Minibinder mutations against dolichol-phosphate mannosyltransferase subunit 1

The target was eukaryotic dolichol-phosphate mannosyltransferase subunit 1.

Target sequence: MPPEYTVLLPTFNERENLPICIWLLEKYLRNVNYEVIVIDDASPDGTQEVAERLQKEYGEDKIILKPREGKLGLGTAYIHGLKYARGEFIILMDADLSHHPKFIPEMIELQKKENVGDSVLQQLR

Starting binder sequence: MSLKNSRPIKKPDFRVLYPFKKEEFERKLRKLLRIFEEHGFEVGFRAFDDGDDVFVTIYLRKKKR

Here is the predicted structure of the unmutated complex.
């Protein structure tokens, strides 16, 4: 079955944080059908080698490496990763853990409430 | 671009889930929506404010052109 959720994870010089991010994702998403697309912007520190080792550890169907040829900015990394996403639901994440994976189950529960067909118009203040 | 209201998109191609810190919310959401629009998507969003964070679902649909 294709994954239901795709996590987009841009990286640049994150060789130390990347394994922590992946471990936390698996911890909090254990019962979720997900994939992670790592979008590395040509890190010189060995981040891609770490990603390849994580692929072997967690599975190449779960950890997908899609490198870019330079540091092209965070927003365009998400656009790049979207081209390869198999999931209908997209989770945006930063490798520096500024958005800790523990919040992902909450976001999933919130989107399930949206899927009961309620239309919502919201003001941002 | 106003962030006061956004129409939901029927049958989106993607639903993007993203938490924002409340004090960064409007600036970062505007930037992210613009990036998607510039790259060929129609965009809509819903936001849920739980006090400390704003959880946003961004609806994306590819433009046919």
């Amino acid at each position: 079955m294709p994954p239901e959720y795709t996590v987009l994870l841009p990286t640049f010089n994150e060789r130390e944080n990347l394994p922590i991010c992946i471990w936390l994702l698996e911890k909090y998403l254990r019962n979720v059908n997900y994939e992670v697309i790592v979008i590395d912007d040509a890190s010189p520190d060995g981040t891609q080698e770490v990603a390849e080792r994580l692929q072997k550890e967690y599975g190449e169907d779960k950890i997908i490496l899609k490198p870019r040829e330079g540091k092209l900015g965070l927003g365009t990394a998400y656009i790049h990763g979207l081209k390869y996403a198999r999931g209908e639901f997209i989770i945006l994440m930063d490798a520096d853990l500024s958005h800790h994976p523990k919040f992902i189950p909450e976001m999933i529960e919130l989107q399930k409430k949206e899927n009961v067909g309620d239309s919502v118009l919201q003001q941002l203040r | 671009m106003s962030l006061k209201n956004s129409r939901p998109i029927k049958k989106p191609d993607f639903r993007v889930l993203y938490p924002f810190k409340k004090e960064e919310f409007e600036r970062k959401l505007r930037k992210l929506l613009r990036i998607f629009e510039e790259h060929g998507f129609e965009v809509g969003f819903r936001a849920f404010d739980d006090g400390d964070d704003v959880f946003v679902t961004i609806y994306l649909r590819k433009k046919k052109r």

All structures and effects on binding were computed rather than measured.

(1) Mutant p.Arg15Trp + p.Arg46His was predicted to preserve the affinity of the starting binder, which served as the template. In the binder's first strand, Trp15 gave up arginine's salt bridge to target Glu88 but kept the backbone hydrogen bonds to target Glu88 and Ile90. In the second strand, His46 lost the salt bridge to target Glu114 and only grazed the target. Neither ion pair therefore seemed essential, and the template stayed unchanged.

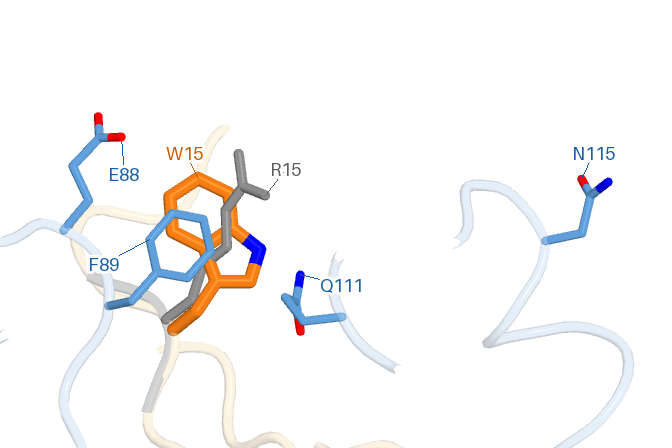
The p.Arg15Trp site, with the old side chain gray, the new one orange, and target Glu88, Phe89, Gln111 and Asn115 blue. In every panel, a dashed line is a polar contact in that particular model; the discussion ignores those that don't recur across predictions.

(2) With the template as the baseline, p.Asn5Leu + p.Arg46Leu + p.Tyr59Val sharply lowered predicted affinity and was dropped. Binder Arg46 had paired with target Glu114, while loop residue Asn5 and third-strand Tyr59 had made only glancing contacts. The mutant could not be placed reliably on the target. Removing both polar side chains near Glu114, or disturbing the binder's sheet, may have been responsible, but no mutation could be singled out.

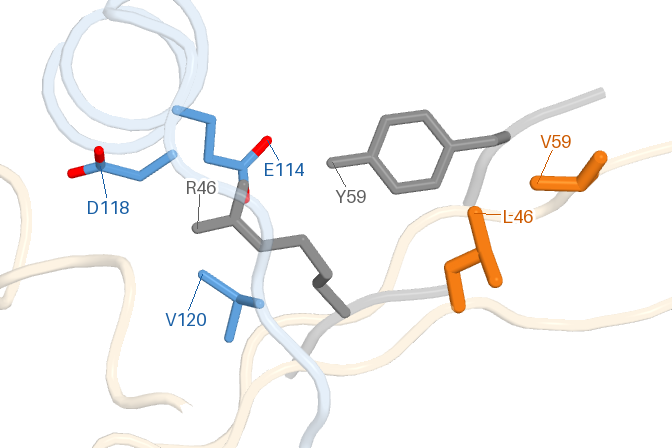
Mutations p.Arg46Leu + p.Tyr59Val laid onto the template's pose, beside target Glu114, Asp118 and Val120.

(3) In the prediction, p.Arg15Phe + p.Pro19Leu + p.His39Lys rendered the binder no more or less sticky toward the target. Binder Phe15 kept the strand pairing without the salt bridge. Further along that strand, Leu19 held on to target His99 and exchanged contact with target Met107 for Phe103. In the binder's helix, Lys39 lay against target Ile79 as histidine had. The binder shifted on the target without evident benefit, and the template was retained.

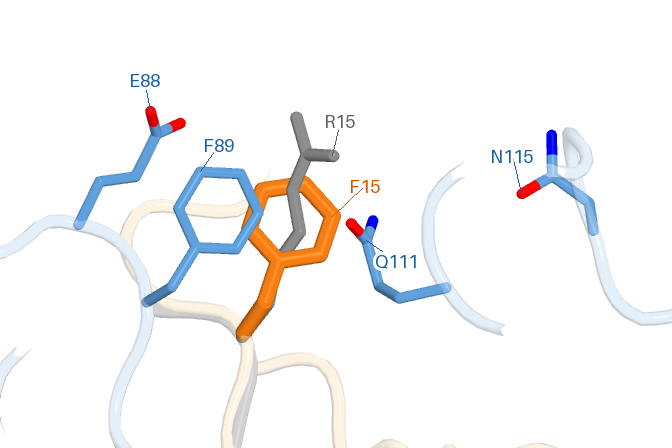
The p.Arg15Phe site with target Glu88, Phe89, Gln111 and Asn115.

(4) The modelled effect of p.Phe14Trp + p.Lys21Arg was reduced target engagement, so neither mutation was kept. In the binder's first strand, Trp14 met the same target residues as phenylalanine, Leu82 and Ile90, while position 21 traded a faint contact with target Ser98 for one with His99. These contacts did not explain the loss, although the larger indole may have fitted the hydrophobic patch less well.

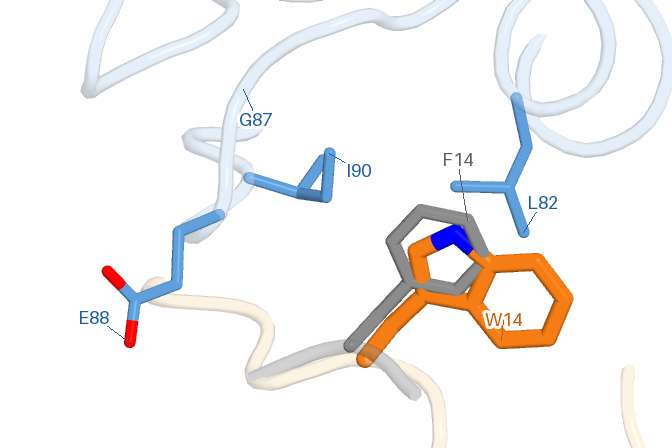
The p.Phe14Trp site with target Leu82, Gly87, Glu88 and Ile90.

(5) Mutant p.Leu17Glu + p.Asp53Glu + p.Leu60Ala was predicted to be strongly affinity-lowering and was discarded. Binder Leu17 had made backbone hydrogen bonds to target Ile90 and Leu92, with its side chain among target Ile91, Met107 and Gln111. Asp53 and Leu60, in the binder's third strand, had scarcely reached the target. No dependable bound arrangement emerged. A charge in the largely nonpolar site of Leu17 was a plausible cause, though shortening Leu60 could also have loosened the binder's fold.

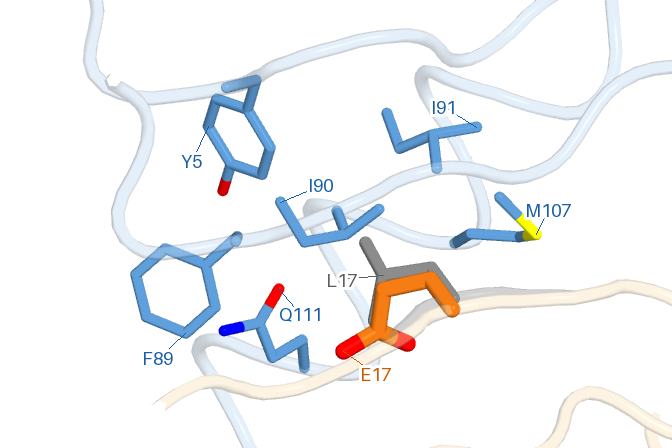
The p.Leu17Glu site with target Tyr5, Phe89, Ile90, Ile91, Met107 and Gln111.

(6) Against the template, p.Phe14Glu + p.Arg46Lys greatly lowered computed affinity and was also discarded. Binder Phe14 had covered target Leu82 and Ile90, and Arg46 had paired with target Glu114; the mutant's placement was too uncertain to assign new contacts. Lysine conserved the charge at a position that had tolerated histidine, so the carboxylate facing a hydrophobic patch was the likelier cause, although it was not tested alone.

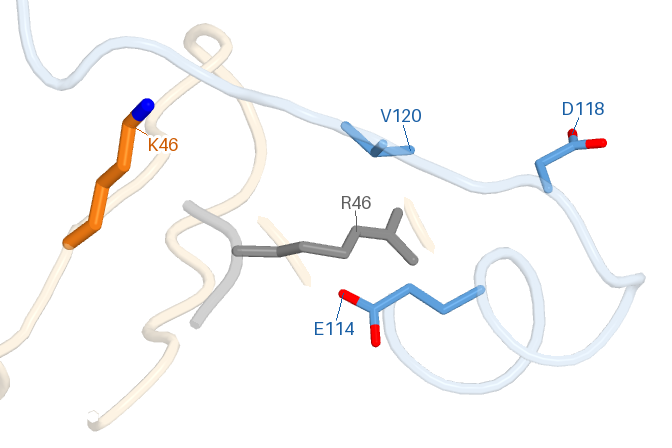
Mutation p.Arg46Lys laid onto the template's pose, beside target Glu114, Asp118 and Val120.

(7) As modelled, p.Lys4Glu + p.Arg15Ile left the binder about as sticky as before, and the template stood. Binder loop position 4 lost its backbone hydrogen bond to target Gln123. Ile15 lost the salt bridge but still paired with the target strand and rested on target Phe89. Both lost interactions appeared dispensable.

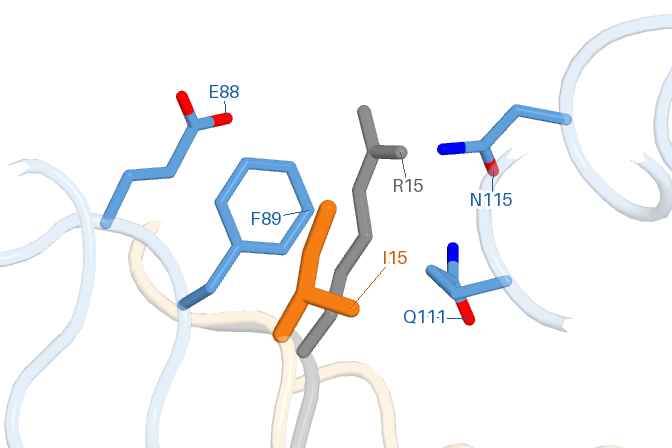
The p.Arg15Ile site with target Glu88, Phe89, Gln111 and Asn115.

(8) With p.Ser6Gly + p.Arg15Ile, predicted target engagement was comparable to that of the template, which was again retained. Binder Ser6 had only brushed target Leu121 and Gln122, and glycine made no lasting contact. Ile15 behaved as before, suggesting that its backbone bonds and contact with target Phe89 mattered more than charge.

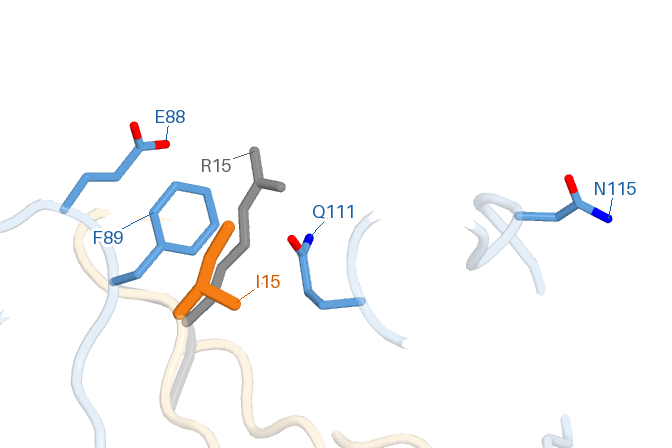
Target Glu88, Phe89, Gln111 and Asn115 around p.Arg15Ile.

(9) Mutant p.Arg15Ile + p.Pro19Gln + p.His39Asn was predicted to enhance affinity and became the template. Binder Ile15 kept the strand pairing, Gln19 kept the backbone hydrogen bond to target His99 but lost contact with Met107, and Asn39 still met target Ile79. Binder Leu17 additionally reached target Ile108. Replacing the rigid proline may have let the strand settle more closely, but leucine there had brought no gain in mutant 3. Ile15 had likewise brought none with other partners, so the credit belonged to the combination.

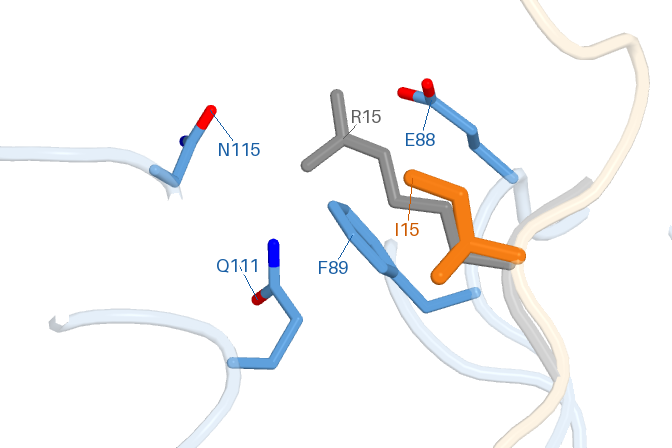
Mutation p.Arg15Ile beside target Glu88, Phe89, Gln111 and Asn115.

(10) With the new template as the baseline, p.Ala47Ser + p.Asp50Glu kept predicted affinity about level and was not adopted. In the binder's second strand, Ser47 lost a marginal contact with target Gln123. Glu50, like the aspartate before it, placed a negative charge near target Glu106, so any repulsion presumably remained.

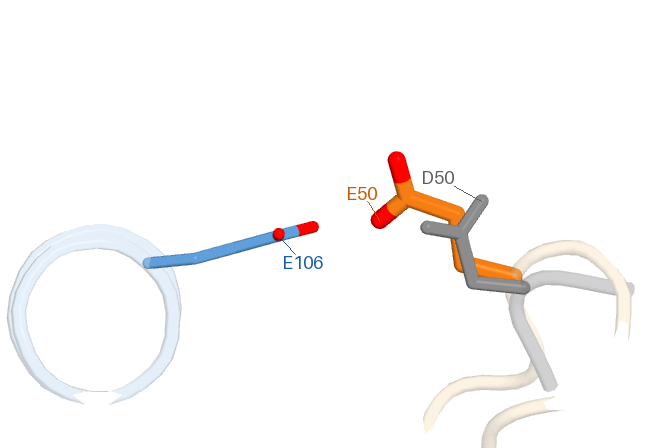
The p.Asp50Glu site with target Glu106.

(11) In the model, p.Phe48Tyr + p.Asp50His rendered the binder stickier, and both mutations entered the template. Binder Tyr48 preserved the ring's contact with target Leu110 and added packing and a hydrogen bond with target Glu114. His50 replaced the like-charge pairing with a hydrogen bond to target Glu106 and also lay against target Phe103. Both seemed suited to a helix bearing acids beside hydrophobic residues, though their contributions were not separated.

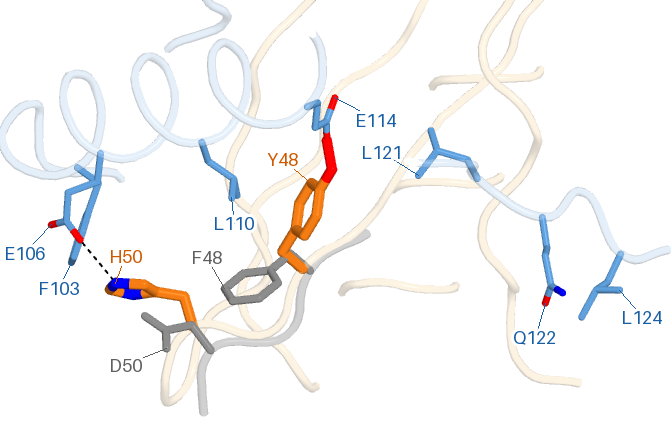
Mutations p.Phe48Tyr + p.Asp50His with target residues including Phe103, Glu106, Leu110 and Glu114.

(12) The computed effect of p.Asn5Ile + p.Phe41Leu was reduced engagement, and the template was kept. Binder position 5 remained peripheral. Second-strand Phe41 had rested against target Leu82, whereas leucine only skimmed Leu82 and Ile79. Binder Leu32 also lost target Leu92, although binder Met1 gained target Leu110. The smaller side chain at position 41 may have loosened the hydrophobic cluster.

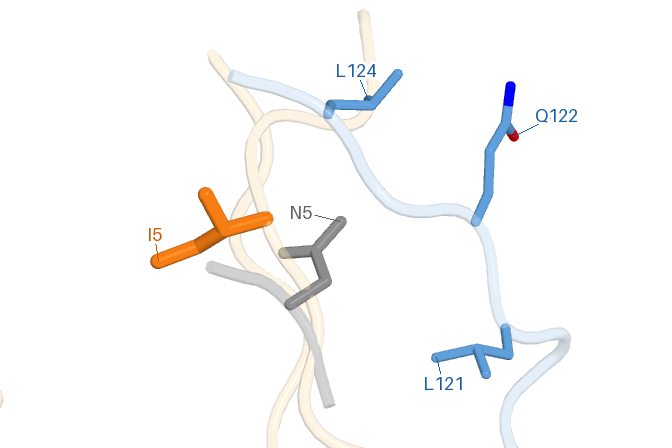
The p.Asn5Ile site with target Leu121, Gln122 and Leu124.

(13) Mutant p.Tyr48Trp + p.Phe55Ile was predicted to be affinity-lowering and was set aside. Binder Trp48 still touched target Glu114 but lost the hydrogen bond and the contact with target Leu110. In the third strand, Ile55 retained target Met107 and Leu110 but no longer reached Phe103 or Glu106. Binder His50 also lost target Phe103, and binder Ile15 lost target Gln111. Together, the mutations appeared to thin the coverage of this target helix.

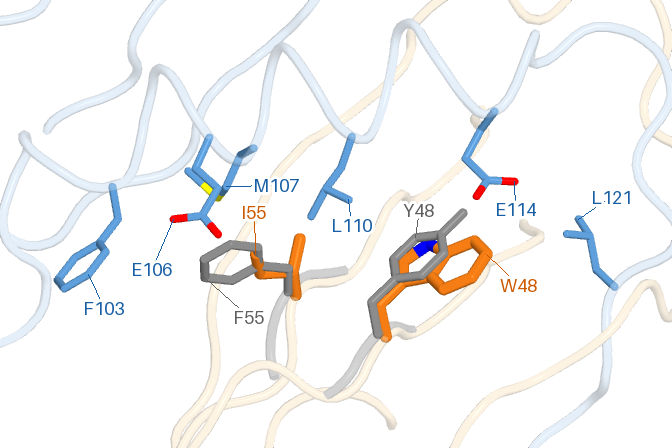
Mutations p.Tyr48Trp + p.Phe55Ile with target residues including Phe103, Glu106, Met107, Leu110 and Glu114.

(14) Relative to the template, p.Tyr18Val + p.Ile35Thr raised predicted affinity, and both were carried forward. First-strand Val18 kept target Leu92 but gave up tyrosine's contact with target His99 and hydrogen bond to Asp94. In the binder's helix, Thr35 met target Gly75 and Ile79 as isoleucine had, while binder Gln19 gained target Met107. The contacts did not readily explain the improvement; a compact, strand-favoring valine may have helped the strand seat itself.

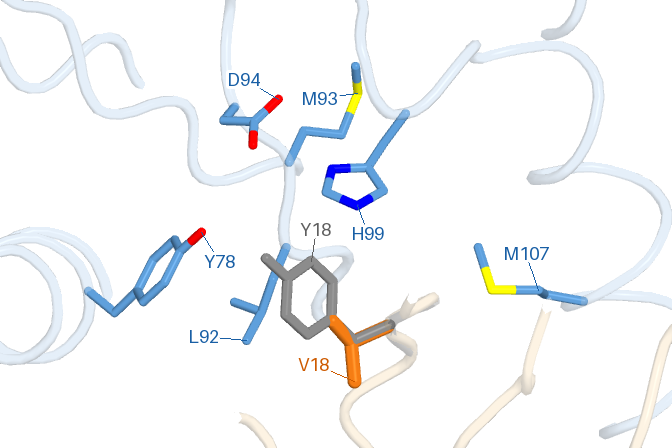
The p.Tyr18Val site with target Tyr78, Leu92, Met93, Asp94, His99 and Met107.

(15) The pair p.Asn5Ser + p.Ile15Leu was expected to make the binder no more or less sticky and was not adopted. Binder position 5 had no stable contact before or after. Leu15 kept isoleucine's contacts and added target Leu124. The binder shifted, its Thr57 gaining a hydrogen bond to target Gln111, its Tyr59 losing one to target Glu114, and its Gln19 leaving target Met107. These changes may have cancelled out.

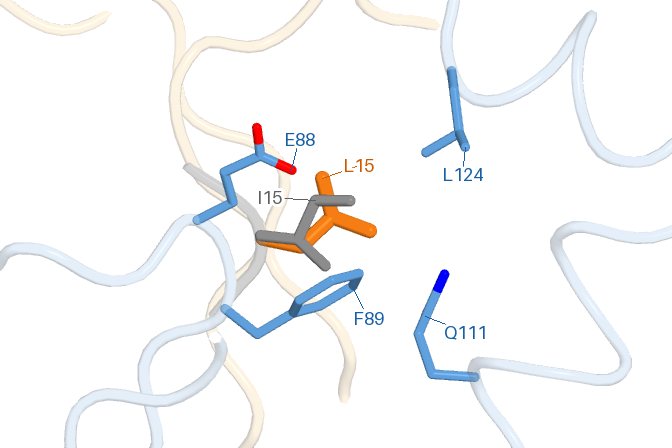
The p.Ile15Leu site with target Glu88, Phe89, Gln111 and Leu124.

(16) With p.Phe14Leu + p.Gln19Glu + p.Phe55Ile, predicted engagement was reduced, and the template stood. Binder Leu14 retained target Leu82 and Ile90 and added Glu88. Glu19 kept target Phe103 and made a backbone hydrogen bond to His99, but no longer nestled against His99 or Met107. As in mutant 13, binder Ile55 lost target Phe103 and Glu106, and binder Ile15 lost target Gln111. The repetition suggested a role for the Phe55 ring without isolating it.

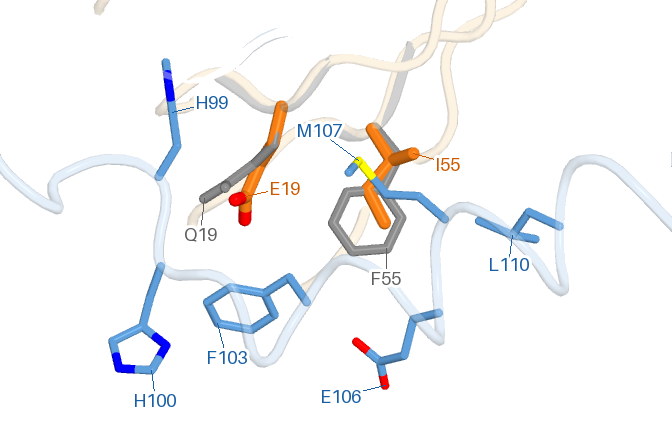
Mutations p.Gln19Glu + p.Phe55Ile with target His99, His100, Phe103, Glu106, Met107 and Leu110.

The best design was mutant 14, which had accumulated p.Arg15Ile + p.Tyr18Val + p.Pro19Gln + p.Ile35Thr + p.His39Asn + p.Phe48Tyr + p.Asp50His. Its predicted binding was far better than that of the starting binder, and its interface was modelled with confidence.

Final binder sequence: MSLKNSRPIKKPDFIVLVQFKKEEFERKLRKLLRTFEENGFEVGFRAYDHGDDVFVTIYLRKKKR

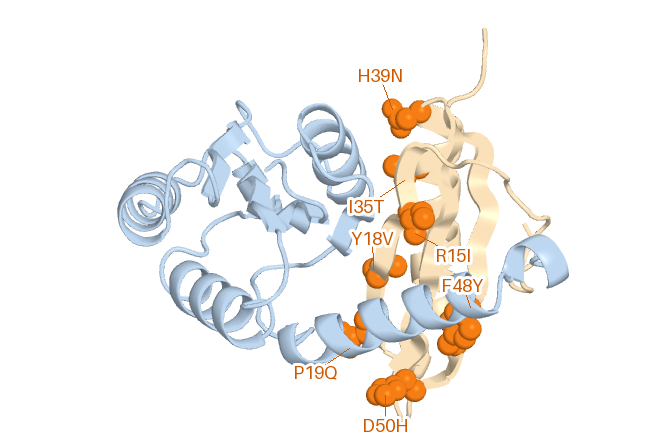
The whole final complex, with the target pale blue, the binder pale orange, and side chains that differ from the start as orange spheres.

The predictions favored a binder whose first strand paired with target Glu88, Ile90 and Leu92 through the backbone of positions 15 and 17. Binder Phe14, Val16, Leu17 and Val18 supplied nonpolar packing, with neutral Gln19 beside target His99, while position 15 accepted aliphatic, aromatic or basic side chains. On one flank, binder Leu32, Phe36 and Phe41 covered target Leu92, Ile79 and Leu82, respectively, with room for small polar residues at 35 and 39. On the other, the target helix from Phe103 to Glu114 was best matched by the broad ring of binder Phe55 and by rings able to donate hydrogen bonds: binder His50 to target Glu106, and binder Tyr48 and Tyr59 to target Glu114.

The predictions argued against acids at binder positions 14 and 17, and more tentatively at 19 and 50. They also disfavored tryptophan at 14 or 48 and smaller aliphatic replacements for the rings at 41, 55 and 59. Each of these preferences was inferred from mutants carrying several changes at once.